Student: How does a small helical binder cover a surface where aromatic and aliphatic side chains lie among asparagines and charged groups? It has to bury the greasy parts without stranding the polar ones. The target is a TPR repeat-containing protein from Methanolacinia, possibly just one domain, and the minibinder has 68 residues.

Target: MKVGVRYWYNKGIALLEAELPEKAVECLDRALQEDPENDTIIFKKGIALFYSERLEEAAGIFDEALRKNPENYSALNNKGMILLRLNRIDEAENCFRSAKEISRKSGCVDLNFSLIKKIHIGER

Starting binder: MKKSKDEIDNELEMYKLAISAIKYIIKQLEKEGDDSDKGKELKKAIEALYKEIKKQFKEFKEEVADKQ

Co-folded model of the target and the binder:
Amino acid sequence: MKVGVRYWYNKGIALLEAELPEKAVECLDRALQEDPENDTIIFKKGIALFYSERLEEAAGIFDEALRKNPENYSALNNKGMILLRLNRIDEAENCFRSAKEISRKSGCVDLNFSLIKKIHIGER
Amino acid sequence: MKKSKDEIDNELEMYKLAISAIKYIIKQLEKEGDDSDKGKELKKAIEALYKEIKKQFKEFKEEVADKQ
Repeated sequence: MKVGVRYWYNKGIALLEAELPEKAVECLDRALQEDPENDTIIFKKGIALFYSERLEEAAGIFDEALRKNPENYSALNNKGMILLRLNRIDEAENCFRSAKEISRKSGCVDLNFSLIKKIHIGER
Repeated sequence: MKKSKDEIDNELEMYKLAISAIKYIIKQLEKEGDDSDKGKELKKAIEALYKEIKKQFKEFKEEVADKQ
């Protein structure tokens, strides 16, 4: 990662930790202007968009990550949680199921799959 | 197998994001005020999962710190 790209990336991460996600998006976009295919920066932008309540944009970022690597269970899990926030329950379940099938051992993925199953039971 | 630094960071972010999203869901269920048996059971189950995922997040952070 180039020095200028790392500066904007690190500033974006610091802003996320400071609970300033909209400013983090700006910094991560600045980093992406110079390194547009950097999956690490793209992934962090998706997280910053989520915390900014820009949920559909965040889902789009994780969709882009999945086009590059369909077995990215982190992107599947995060997209699933975003879809759940958007009340798109069936789509969220598909994401969590796929993430569980790909992940070898992730407590977070396992719990998210349990969550979606309980929500489906509650709808019955 | 030992997780890479990037894999550990991704796992930490998955926990944070899930905790935030589940907290939001609980707040929406409280706002809706569904007093039916199914509504009460659903909220109770999601609250239990919220406590469990926070516990697992803490344990994961401790595991990573102990191995560093």

Tutor: The site is mostly helical, and the binder meets it with two helices. Every structure and outcome here is computed, with effects on binding inferred from how modelled complexes score, and nothing is measured. Each design alters the binder's parent sequence, the best one so far.

Student: What does Ser20Thr do?

Tutor: It scores level with the parent sequence, which stays. In the first helix, serine rests against the target's Phe50, and threonine, with its extra methyl, also reaches Tyr51. Binder Lys16 loses its backbone hydrogen bond to that tyrosine, so gains and losses may cancel.

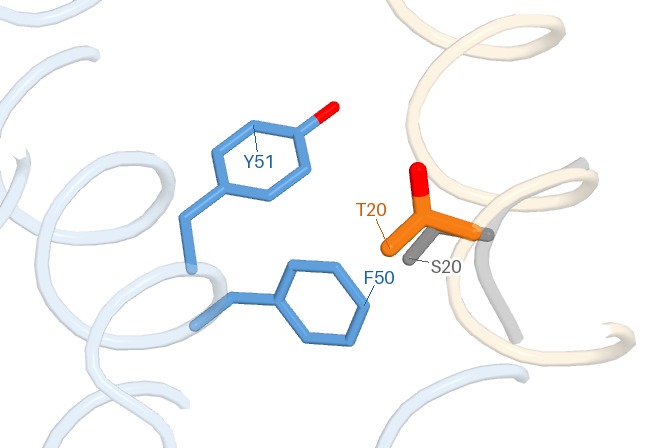
Ser20Thr beside target Phe50 and Tyr51, with the old side chain gray, the new one orange and target residues blue. The close-ups each come from a single predicted structure, whose polar contacts are dashed; the text goes by what most predictions agree on, which may be fewer bonds.

Student: And Leu42His, in the second helix?

Tutor: The score is essentially unchanged, so leucine remains. It lies against the target's Ile119, whereas histidine meets Gly122. That hydrophobic contact seems to contribute little.

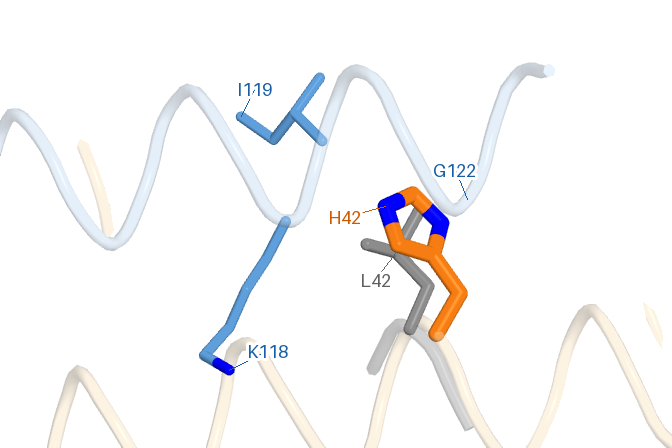
Leu42His with target Lys118, Ile119 and Gly122.

Student: What about Ala18His, Tyr24Arg and Ile25Phe together?

Tutor: That design scores far below the parent sequence. The original residues contact the target's Met81, Arg85 and Leu84, respectively, but the variant has no reliable placement. Larger rings could crowd the interface, and arginine could repel Arg85, though these possibilities can't be separated.

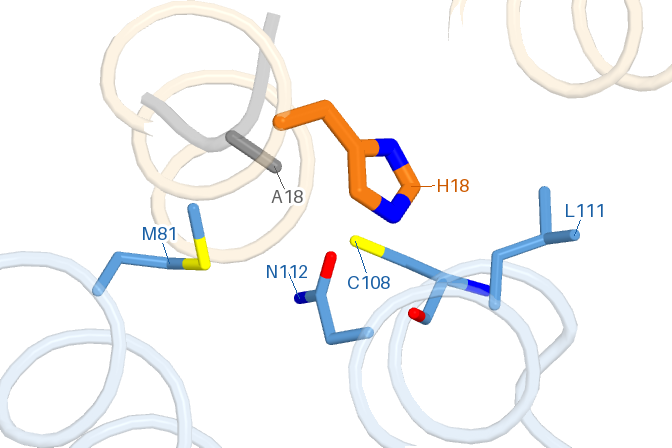
Ala18His, laid onto the earlier design's pose, with target Met81, Cys108, Leu111 and Asn112.

Student: Suppose Ser20Thr comes with Ile22Arg and Lys38Glu?

Tutor: The combination falls below the parent sequence. Arg22 trades hydrophobic contact with the target's Leu115 for a hydrogen bond to Asn112, Glu38 loses lysine's bond to the backbone of Arg124, and Thr20 shifts from Phe50 to Tyr51. Ser20Thr is neutral alone, so suspicion falls on the other substitutions.

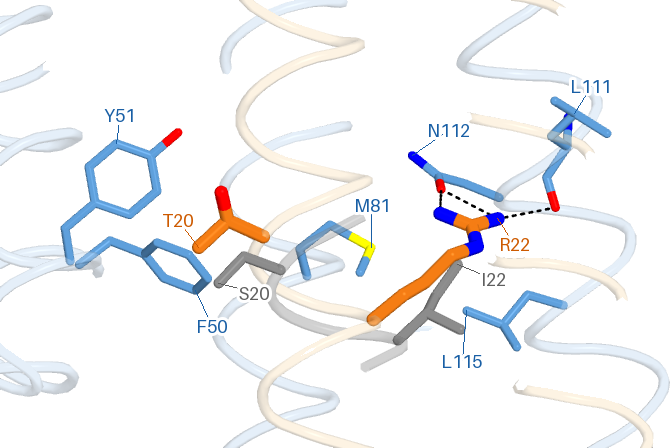
Ile22Arg and Ser20Thr with target Phe50, Tyr51, Asn112 and Leu115.

Student: How do Glu13Lys, Tyr15Phe and Ala45Val fare?

Tutor: They score far below the parent sequence, and the binder's position becomes uncertain. Glu13 forms a salt bridge with the target's Lys44, which lysine would replace with like charges. Tyr15 hydrogen-bonds to the backbone of Cys108, and phenylalanine lacks its hydroxyl. Ala45 only grazes Lys118. Either polar loss could matter.

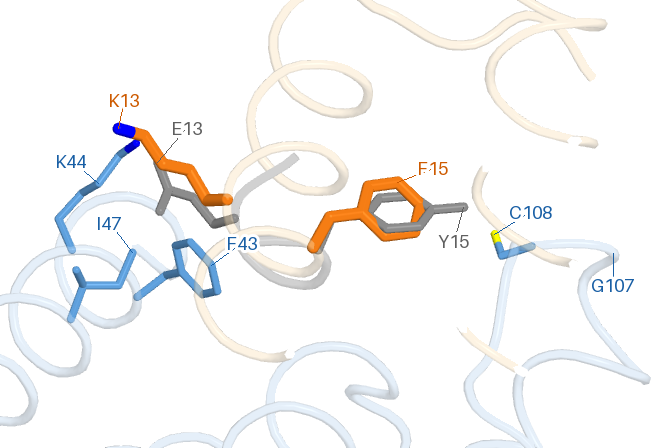
Glu13Lys and Tyr15Phe with target Lys44, Ile47 and Cys108.

Student: And Glu11Gln, Lys16Trp and Ile22Thr?

Tutor: This design also lands far below the parent sequence, with no trustworthy arrangement to inspect. In the parent sequence, Glu11 hydrogen-bonds to the target's Ser106, Lys16 makes a backbone bond with Tyr51, and Ile22 meets Leu115. Lost charge, added bulk or reduced hydrophobic surface could each be responsible.

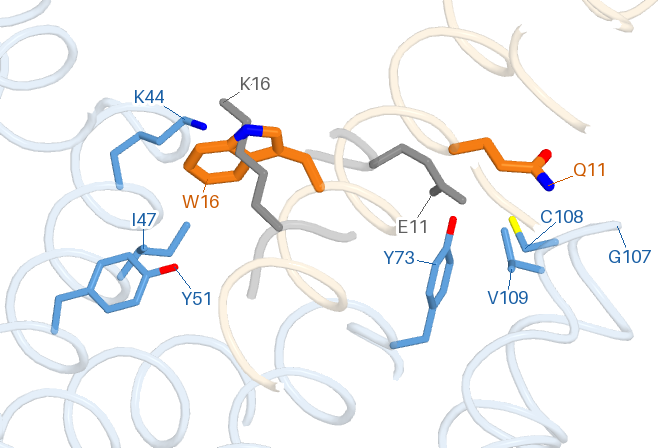
Glu11Gln and Lys16Trp with target Tyr51, Gly107 and Cys108.

Student: What if hydrophobic residues go in, with Met14Leu, Leu17Val and Gln56Ile?

Tutor: The result scores below the parent sequence. Flexible Met14 nestles among the target's Tyr73, Ser74, Asn77, Cys108 and Val109, and the shorter, branched leucine misses Val109. Val17 gives up Phe50 and Asn78 for Ile47, while position 56 stays against Leu111. The fit may be looser, but no single substitution can be blamed.

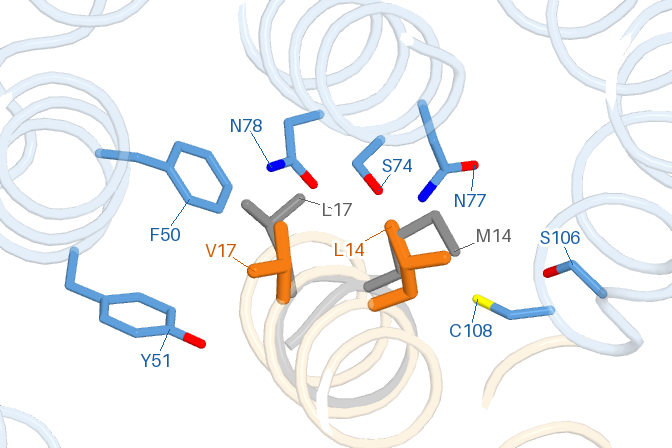
Met14Leu and Leu17Val with target Phe50, Asn77, Asn78 and Cys108.

Student: What comes of Ala18Ser?

Tutor: It scores above the parent sequence and takes its place. Serine keeps alanine's contact with the target's Met81 and adds hydrogen bonds to Asn77 and Asn112. As the only substitution, it earns the credit, probably because a small hydroxyl satisfies those amides without needing much room.

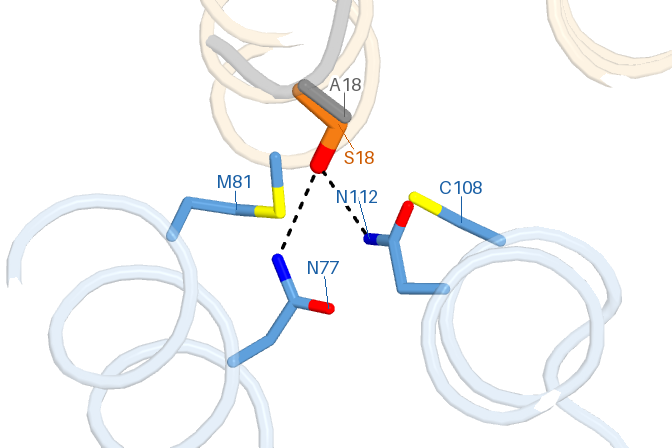
Ala18Ser with target Asn77, Met81 and Asn112.

Student: With Ser18 in place, what about Asp9Glu, Leu17Val and Leu49Glu?

Tutor: This design scores above the parent sequence, and all three substitutions carry forward. Asp9 by now only brushes the target's Lys44, and Glu9 has no lasting partner. Val17 exchanges Met81 for Ile47 while keeping Phe50 and Asn78. Glu49 leaves Ser114 and Lys118, keeps Leu115 and gains Leu111.

Binder Lys3 and Glu11 also gain hydrogen bonds to the target backbone at Lys105 and Gly107. Those appear in earlier designs that bring no improvement, so the source of the gain is unclear.

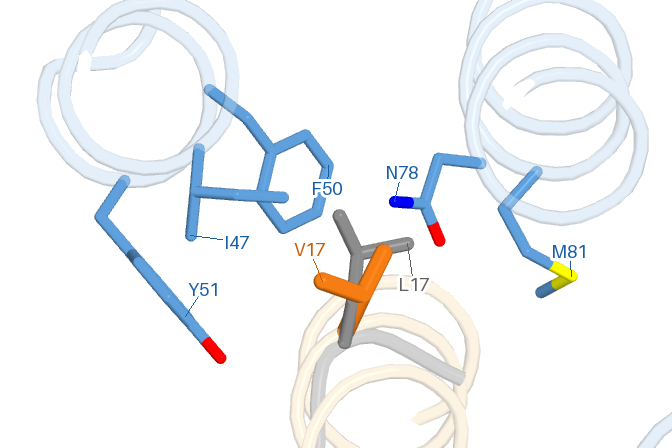
Leu17Val with target Ile47, Phe50, Asn78 and Met81.

Student: Where do Asn10Gln, Ser18Gly and Ile25Arg leave things?

Tutor: Far below the parent sequence. Gln10 sits more fully against the target's Ser74, but Gly18 loses the bonds to both asparagines and hardly reaches Met81. Arg25 abandons Leu84 and Arg85 to hydrogen-bond with Asn87. That new bond probably cannot repay the lost hydroxyl and hydrophobic packing.

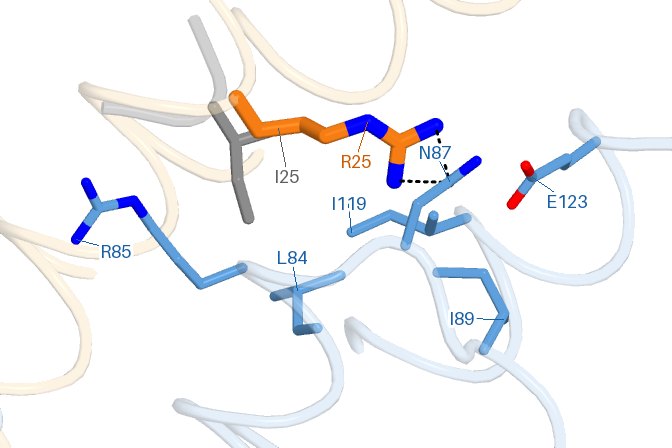
Ile25Arg with target Leu84, Arg85 and Asn87.

Student: What about Lys38Ile, Glu49Gly and Gln56Ile?

Tutor: They score about the same as the parent sequence and are not adopted. Position 38 loses its faint contact with the target's Gly122 and Arg124. Gly49 leaves Leu111 and only skims Leu115, while Ile56 meets Leu111 as glutamine does. These positions seem forgiving.

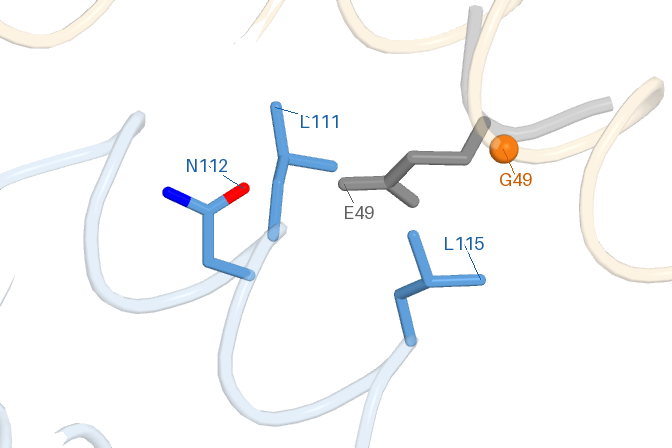
Glu49Gly with target Leu111 and Leu115.

Student: And Glu13Met, Ser18Asp and Gln56Val?

Tutor: Together they score far below the parent sequence. Met13 keeps the target's Ile47 but loses the Lys44 salt bridge. Asp18 still bonds to Asn77 and Asn112, yet places a charge against Met81 and Cys108, where shedding water is likely costly. Val56 stays on Leu111, while binder Glu11 loses its bonds to the backbone of Gly107 and Cys108. The penalty may be shared.

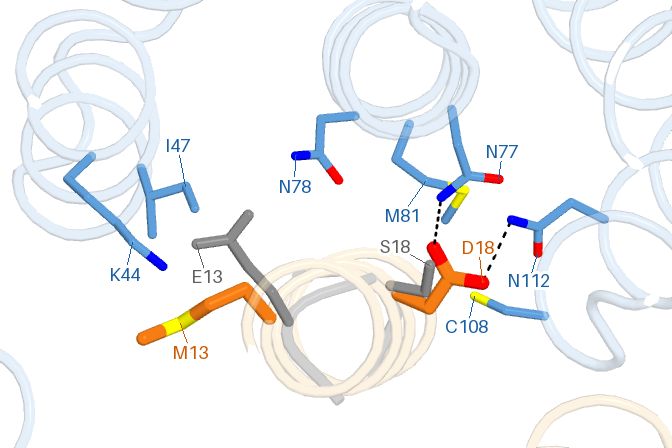
Ser18Asp and Glu13Met with target Lys44, Ile47, Asn77, Met81 and Asn112.

Student: What happens with Lys16Phe, Ala21Phe and Glu49Ser?

Tutor: The score drops far below that of the parent sequence. Ala21 fits against the target's Phe50, Met81 and Arg85. Phe21 leaves Arg85 and spreads to Ile47, Tyr51 and Asn78, while binder Val17 loses Phe50, Tyr51 and Asn78. Phe16 loses the backbone bond with Tyr51, and Ser49 retains only Leu115. The ring at 21 may displace its own helix.

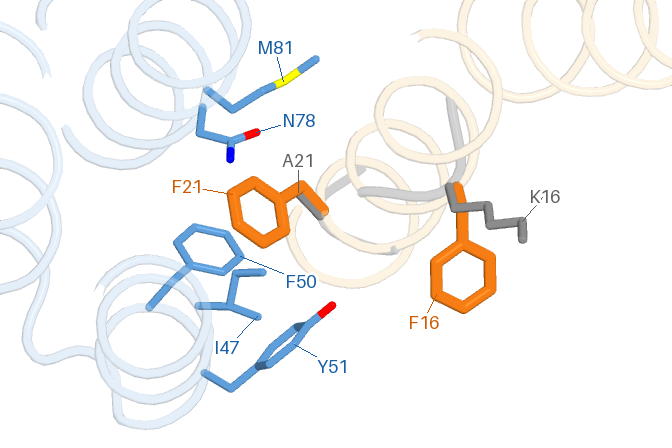
Ala21Phe and Lys16Phe, with the old binder laid onto the new pose, beside target Ile47, Phe50, Tyr51 and Met81.

Student: What does Ile25Leu do by itself?

Tutor: It scores far below the parent sequence. Isoleucine lies against the target's Leu84 and Arg85, but with leucine the binder has no dependable pose. The two are isomers, so isoleucine's branch near the backbone may be what fits. That would also agree with the designs carrying phenylalanine or arginine here.

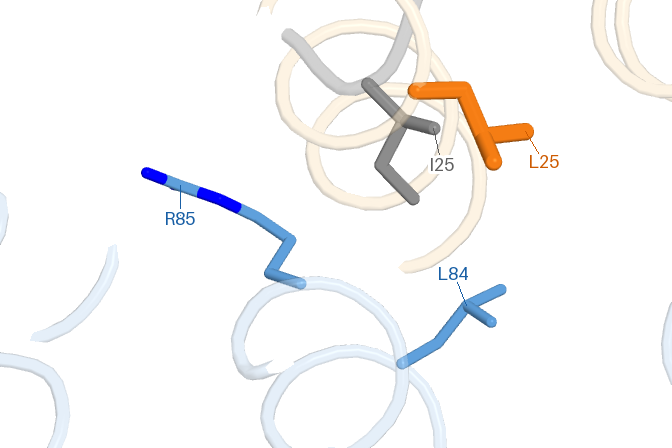
Ile25Leu, laid onto the earlier design's pose, with target Leu84 and Arg85.

Student: And Tyr15Phe alone?

Tutor: That too scores far below the parent sequence, leaving the complex poorly defined. Tyrosine rests against the target's Cys108, and only its hydroxyl is removed. Its hydrogen bond to that residue's backbone appears in the starting design but not in this parent sequence, so the explanation is tentative. This substitution could also account for the earlier drop alongside Glu13Lys.

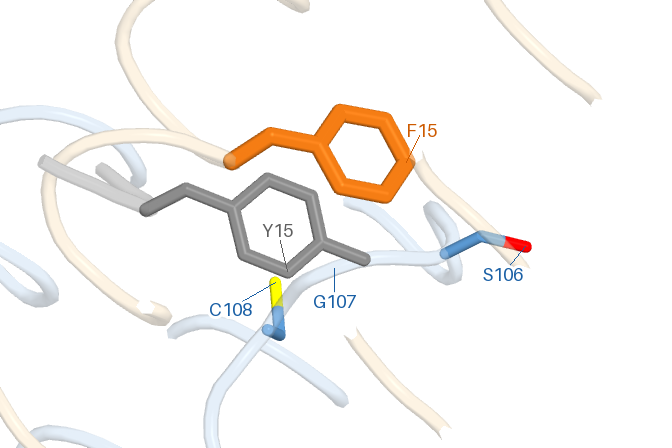
Tyr15Phe with target Ser106, Gly107 and Cys108.

Student: How does Leu42His behave in the current parent sequence?

Tutor: It scores on a par with it, and leucine stays. Histidine now keeps the contact with the target's Ile119, although binder Val17 and Ser20 lose their contacts with Tyr51. The position tolerates a polar ring in both backgrounds.

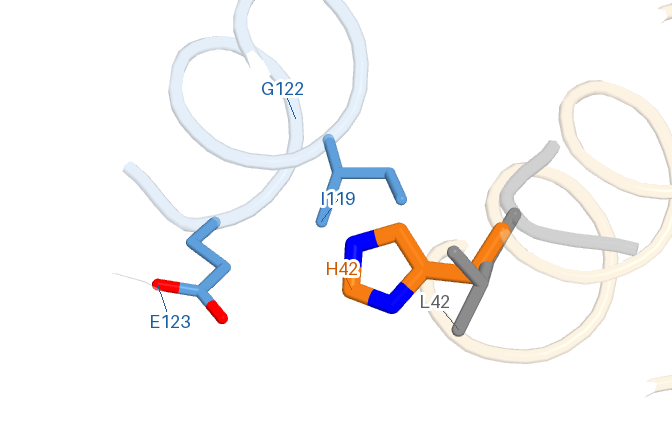
Leu42His with target Ile119, Gly122 and Glu123.

Student: What about Glu13Phe, Ile25Leu and Glu49Leu?

Tutor: They score far below the parent sequence, with no convincing placement. Phenylalanine cannot replace Glu13's salt bridge to the target's Lys44, and Leu49 restores the starting residue near Leu115. But Ile25Leu, beside Leu84, is enough alone to cause such a drop, so this says little about its companions.

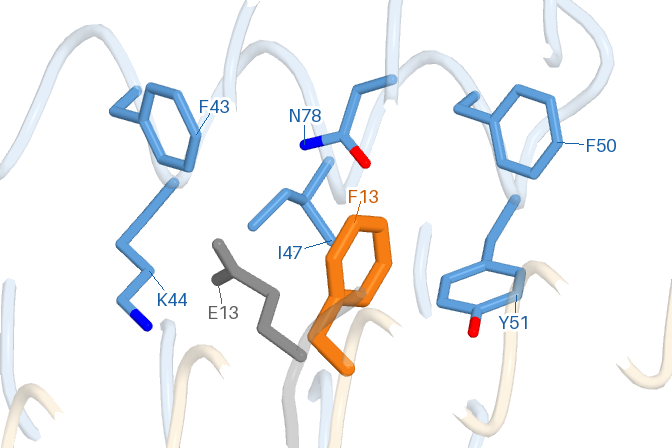
Glu13Phe with target Lys44, Ile47 and Phe50.

Student: And Met1Ser, Asn10Thr and Ile46Leu?

Tutor: This design scores above the parent sequence and replaces it. Ser1, in the opening loop, brushes the target's Lys105, where methionine has no regular partner. Thr10 adds a light touch on Tyr73 to that on Ser74. Leu46 moves from Ile119 to Leu115. Leucine suits helices and may fit better, but these modest changes don't reveal which substitution helps.

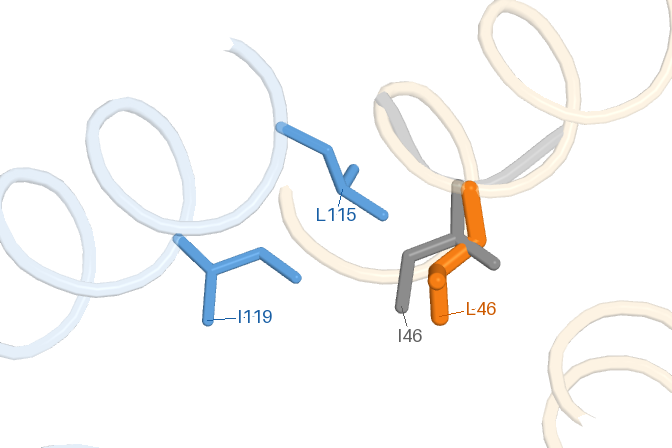
Ile46Leu with target Leu115 and Ile119.

Student: Which design is best overall?

Tutor: That last one, which scores far above the start and has a confidently predicted interface. It carries Met1Ser, Asp9Glu, Asn10Thr, Leu17Val, Ala18Ser, Ile46Leu and Leu49Glu.

Final binder: SKKSKDEIETELEMYKVSISAIKYIIKQLEKEGDDSDKGKELKKALEAEYKEIKKQFKEFKEEVADKQ

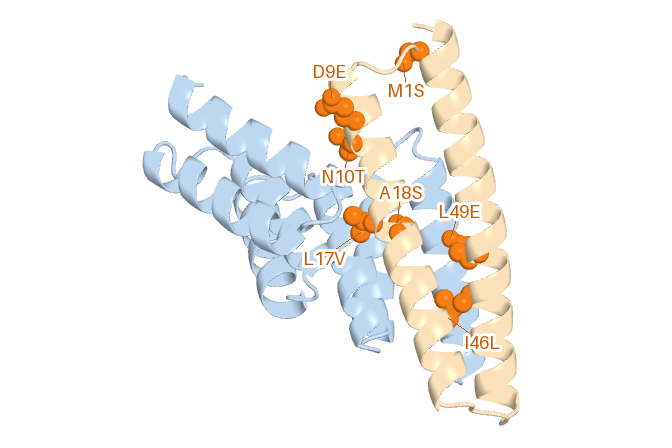
The whole final complex, with the target pale blue, the binder pale orange and side chains that differ from the start as orange spheres.

Student: So what does this target want from a binder?

Tutor: The predictions favor a closely fitted first helix. Single substitutions give the clearest evidence: serine at 18 to bond with the target's Asn77 and Asn112, tyrosine at 15 against Cys108, and isoleucine at 25 against Leu84 and Arg85.

Combined substitutions suggest, less firmly, keeping binder Glu13 opposite the target's Lys44, Glu11 by Ser106, Met14 reaching Val109, a small Ala21 against Met81, and hydrophobic Ile22 on Leu115. The second helix covers the target's Leu111, Leu115 and Ile119 and seems more tolerant, particularly at binder positions 38, 42, 49 and 56.

The predictions argue against removing the hydroxyl at 15, reshaping the side chain at 25 and, with less certainty, losing the acid at 13 or putting bulk at 21 or bulk or charge at 18. Even a conservative substitution can sharply weaken predicted binding where the fit is close.